Client: The target is the acyl-CoA thioester hydrolase YbgC: MFSWPIRVYYEDTDAGGVVYHGQYLAFLERARTEMLRERGFHQQRLLEEQLGFVVRKLTIDYHHPARLDDLLEVRSEITDIRRASLTFTQTLMHKNGTLLCRAEVLVACVNISLMKPVALPESIVAEFKQ

The starting minibinder is: GQDPAFAIRAEVEIEVFKEKDEDGNEVLVARFIHTYFFPDGSTEERTTVYVDRNKKRFYLFLQL

Consultant: All structures and binding effects here are computed, so treat them as plausible estimates rather than measurements.

Client: What do the binder substitutions Y50E and Q63R do?

Consultant: Predicted affinity rises, making this design the reference. In the binder's tail, R63 keeps glutamine's backbone hydrogen bond to target F53, adds one to V54, and forms a salt bridge with E29 on a target helix. Strand position 50 makes no lasting target contact either way, so arginine is the likelier cause.

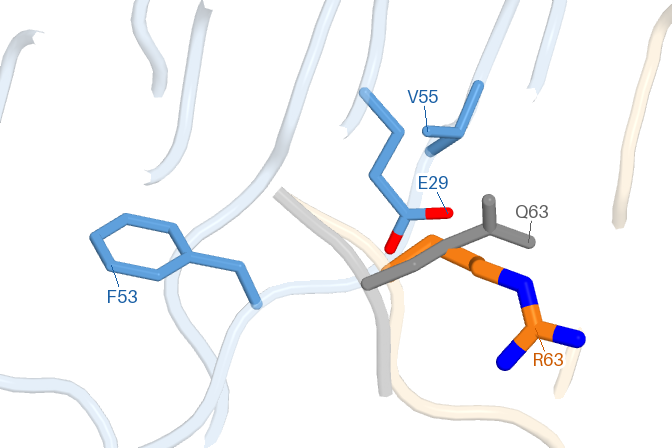
Q63R is shown with target E29, F53 and V55, the old side chain gray, the new one orange and the target's residues blue. Each close-up shows one of several predicted models, with close polar atoms joined by dashes; the text follows the consensus of the predictions, so the two can differ.

Client: What about I8Y, L62H and L64Q?

Consultant: Predicted affinity falls, and the pose shifts. Y8, on the binder's first strand, still pairs with target Y62. But the tail leucines lay against target G52, I112 and M115 (position 62) and R32, T33, L36, F53 and F88 (position 64). Their polar replacements lose these contacts, probably because this surface is largely hydrophobic.

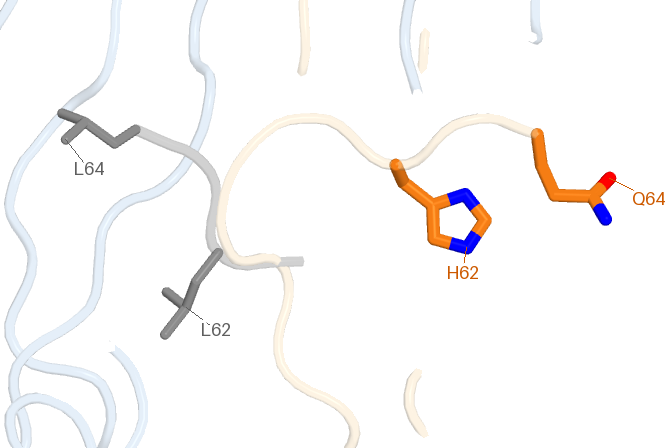
L62H and L64Q are shown with the earlier binder overlaid on the new pose.

Client: And A10L with F58Y?

Consultant: Predicted affinity holds level. On the first strand, L10 adds side-chain contact with target I60 to its backbone bond, while loop residue Y58 meets target I112 as phenylalanine did. Neither is carried forward here.

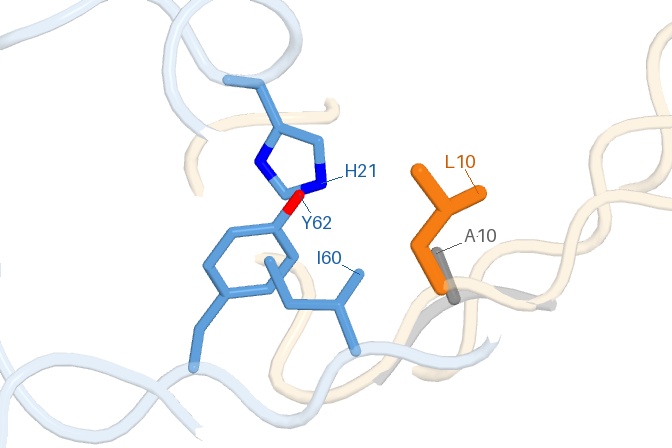
A10L is shown with target H21, I60 and Y62.

Client: How do A5Q and I14T fare?

Consultant: Predicted affinity is higher, and both join the reference. In the binder's opening loop, A5 only grazed target H21; glutamine hydrogen-bonds to target D14 and the backbone of V19 and H21, and rests against Y20. On the first strand, T14 trades hydrophobic contact with target V55 for a hydrogen bond to its backbone. Either substitution could be responsible.

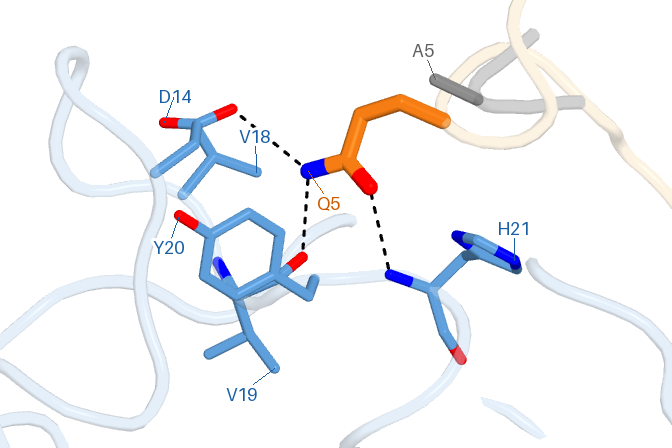
A5Q is shown with target D14, V19, Y20 and H21.

Client: What happens with E11H, Y36R and F58A?

Consultant: Predicted affinity falls sharply. Strand residue H11 has little of glutamate's contact with target T59. On the second strand, R36 loses tyrosine's hydrogen bond and packing with target H21, while A58 leaves target I112. Binder Q5 also loses much of its network, so the cause may be shared.

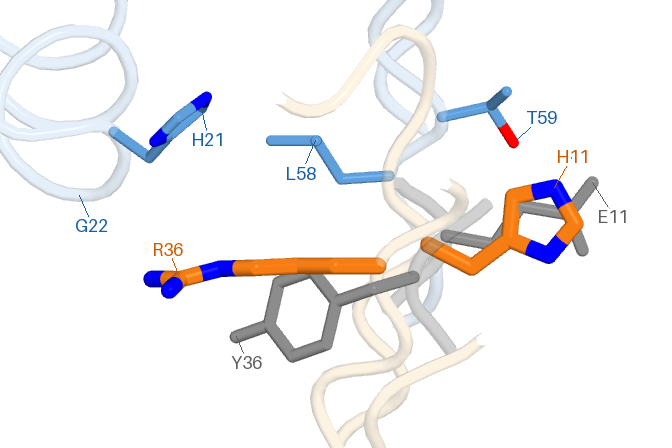
E11H and Y36R are shown with target H21, L58 and T59.

Client: And P4V with R9L?

Consultant: Predicted affinity is lower. Strand residue L9 still touches target D61 but cannot form arginine's salt bridge. In the opening loop, V4 replaces proline's packing against target H21 with a backbone bond. Binder Q5 also releases target D14, so lost polar contacts may explain it.

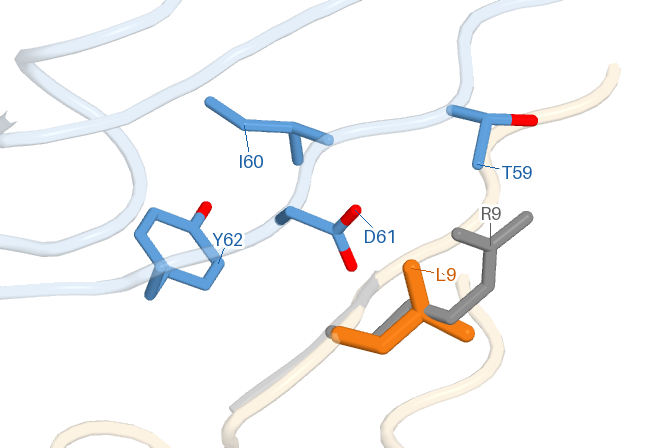
R9L is shown with target T59, I60, D61 and Y62.

Client: What do P4Q and F61I give?

Consultant: A large fall in predicted affinity. Q4 leaves target H21, and neighboring binder Q5 loses its hold on target D14, V19 and Y20. In the tail, I61 only brushes target M115, which phenylalanine lay against. Rigid proline may help position Q5, though its effect is not isolated.

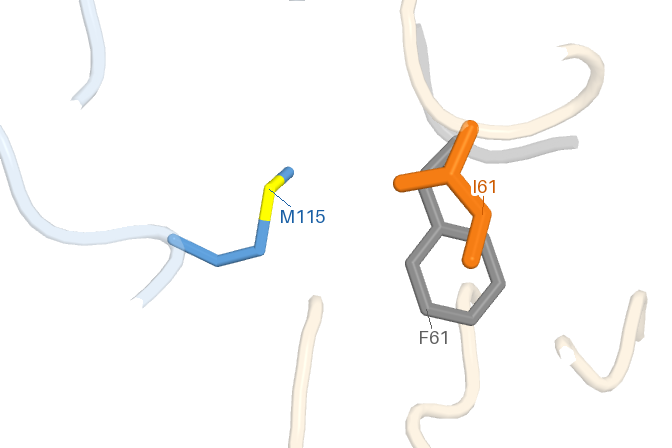
F61I is shown with target M115.

Client: How about A10L, E15D and Y59S?

Consultant: Predicted affinity rises, so this design becomes the reference. L10 again meets target I60, strand residue D15 comes marginally near target R56, and loop residue S59 touches target M115, where tyrosine had no stable contact. Binder F58 moves from target I112 to L47, and binder F61 leaves M115. A10L brought no gain alongside F58Y, so it cannot simply take the credit.

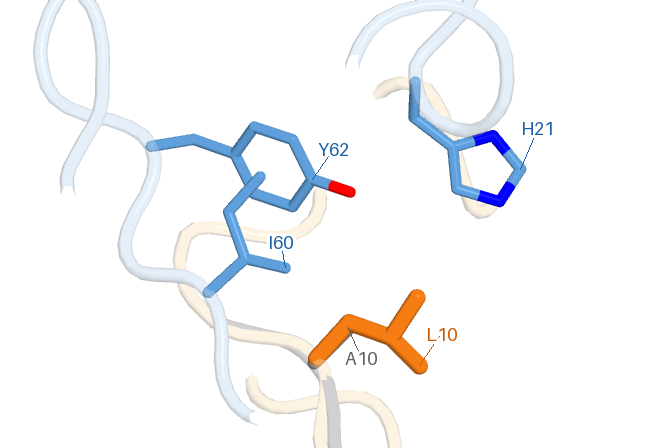
A10L is shown with target H21, I60 and Y62.

Client: What about K18I and L28V?

Consultant: Predicted affinity is about the same, and the reference stays. On the first strand, I18 exchanges lysine's hydrogen bond to the target S113 backbone for contact with M115, keeping L114. On the second, the shorter V28 hardly reaches target M115. Gains and losses may cancel.

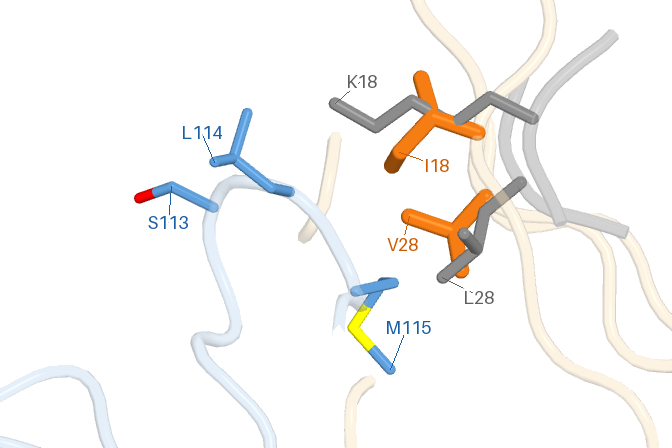
K18I and L28V are shown with target S113, L114 and M115.

Client: And A7M, K18H and L64Y?

Consultant: Predicted affinity is much lower. Loop residue M7 gains contact with target H21 and Y62, and H18 bonds to the target L114 backbone instead of S113. Y64 stays in leucine's pocket and reaches target V107, but loses F88 and the backbone bonds to E29 and R32. The bulkier, more polar ring may fit poorly.

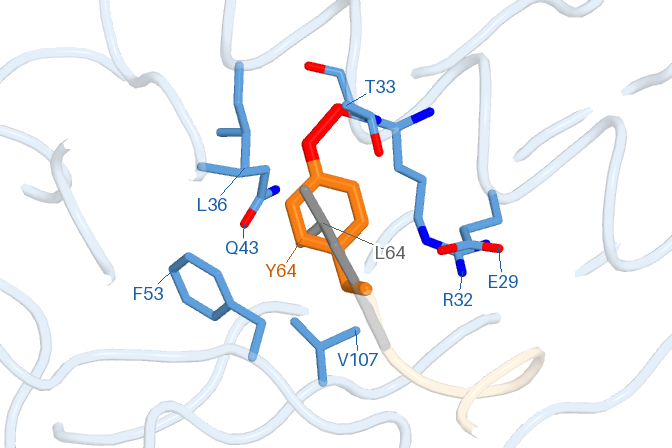
L64Y is shown with target R32, T33, L36, F53 and V107.

Client: What follows from K56P, R57A and F58E?

Consultant: Predicted affinity hardly moves. In this binder loop, positions 56 and 57 make at most glancing contact with the target, before or after. E58 gives up phenylalanine's contact with target L47, which suggests that contact is dispensable.

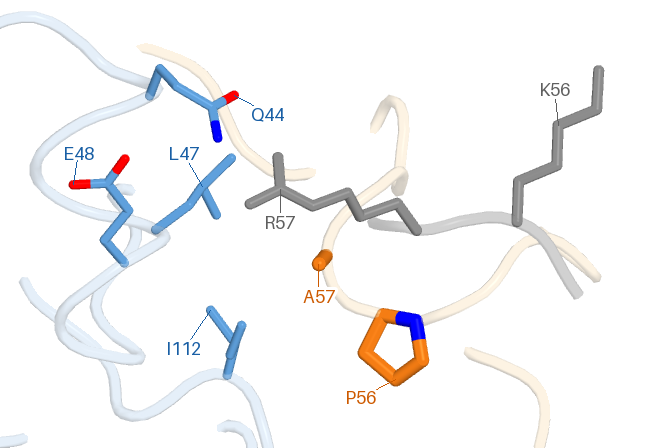
K56P and R57A are shown with target Q44, L47 and I112.

Client: And K18I paired with K56P?

Consultant: Predicted affinity stays level. I18 keeps contact with target L114 but lacks the hydrogen bond to S113, while P56 now rests against that serine. The bond appears replaceable.

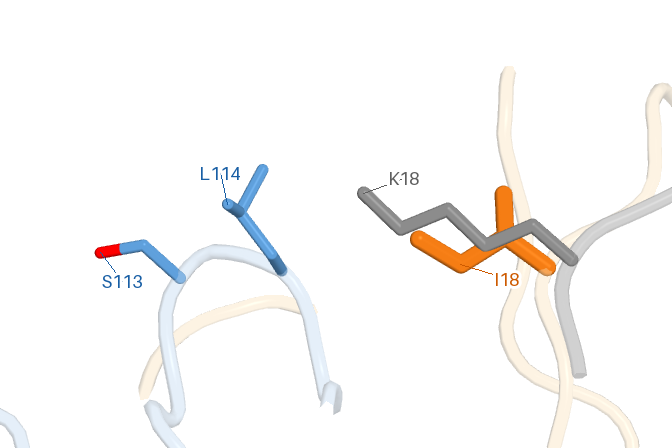
K18I is shown with target S113 and L114.

Client: How does K18R do with L28V?

Consultant: There is no clear change in predicted affinity. R18 bonds to the backbone of target I112 as well as S113 and lies along L114 and M115, while V28 keeps leucine's contact with M115. Extra contacts on this target loop bring no evident gain.

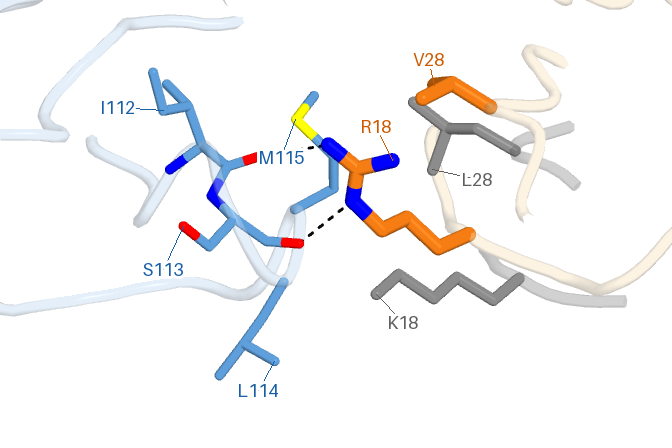
K18R and L28V are shown with target I112, S113, L114 and M115.

Client: What about F58K and L64E?

Consultant: Predicted affinity falls, and the binder changes pose. K58 loses target L47. E64 abandons leucine's pocket for target L25, and binder L62 leaves target G52 and I112. Since a charge at 58 was tolerated earlier, the likelier problem is the cost of burying glutamate in a hydrophobic site.

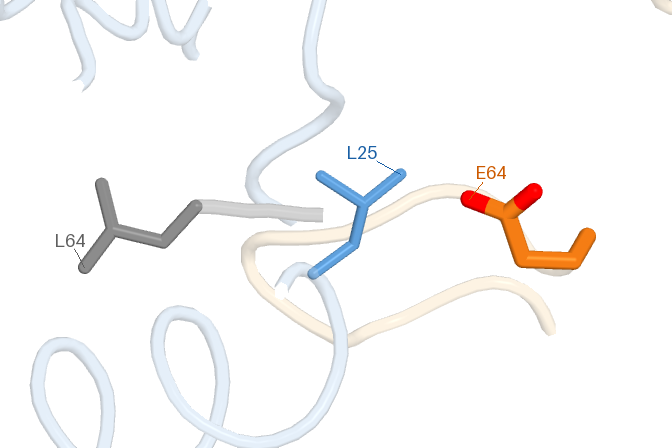
L64E is shown with target L25, the earlier binder overlaid on the new pose.

Client: And P4S, E11Q and L64P?

Consultant: Predicted affinity falls steeply. S4 leaves target H21, Q11 scarcely reaches target T59, and P64 only skims target V55, vacating the pocket. Binder Q5 again loses target D14, V19 and Y20. Both ends of the binder loosen, which probably compounds the loss.

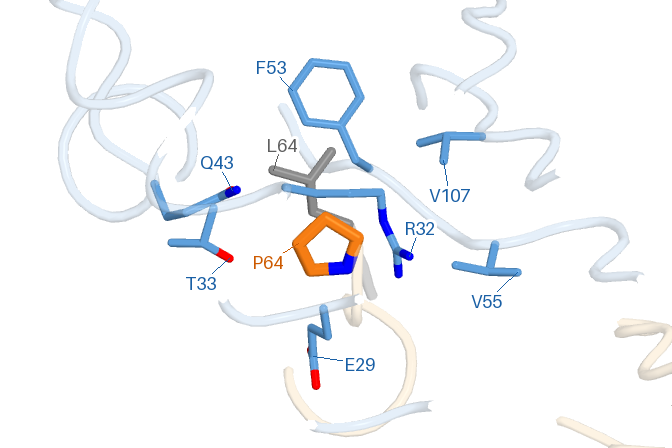
L64P is shown with target R32, T33, F53 and V55.

Client: What do Q5E and E11D do?

Consultant: Predicted affinity is lower. D11 keeps the contact with target T59. E5 stays beside target Y20 and H21 but loses the hydrogen bonds to D14 and the V19 backbone. Glutamate lacks glutamine's side-chain donor and may be repelled by the aspartate, making it the likelier cause.

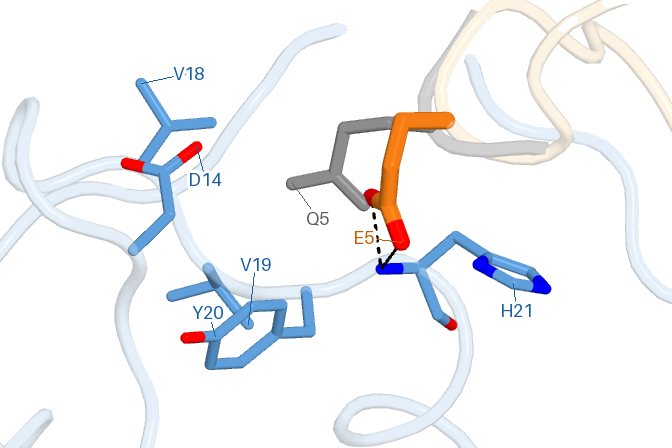
Q5E is shown with target D14, V19, Y20 and H21.

Client: Which design is best overall?

Consultant: The reference carrying A5Q, A10L, I14T, E15D, Y50E, Y59S and Q63R, whose predicted affinity is far higher than at the start, with a confidently modelled interface.

Its sequence is: GQDPQFAIRLEVETDVFKEKDEDGNEVLVARFIHTYFFPDGSTEERTTVEVDRNKKRFSLFLRL

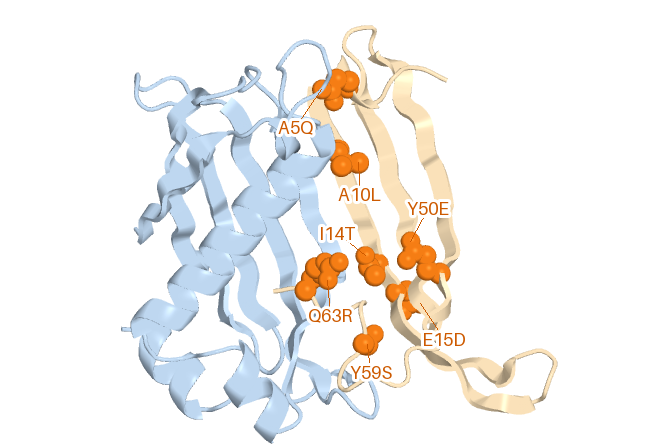
The final complex is shown with the target pale blue, the binder pale orange and side chains that differ from the start as orange spheres.

Client: So what does this target want from a binder?

Consultant: The predictions favor a strand whose backbone pairs with target R56, L58, I60 and Y62 through binder positions 14, 12, 10 and 8. Along it, they favor arginine at 9 for target D61, hydrophobic side chains at 10 and 12, and possibly threonine at 14.

At one end, the preferred binder has proline at 4 and tyrosine at 36 against target H21, with glutamine at 5 bonding to target D14 and the nearby backbone. At the other, it has leucine at 62 against target I112 and M115, arginine at 63 for target E29, and leucine at 64 in the pocket by target L36, F53 and F88. Binder positions 18, 28 and 56 to 58 look more forgiving.

Most substitutions come in groups, so individual effects remain inferences. Still, the predictions argue against an acid at 5, losing the charge at 9, or replacing P4. Above all, they favor keeping L64: every design with a polar, charged, aromatic or proline residue there has lower predicted affinity.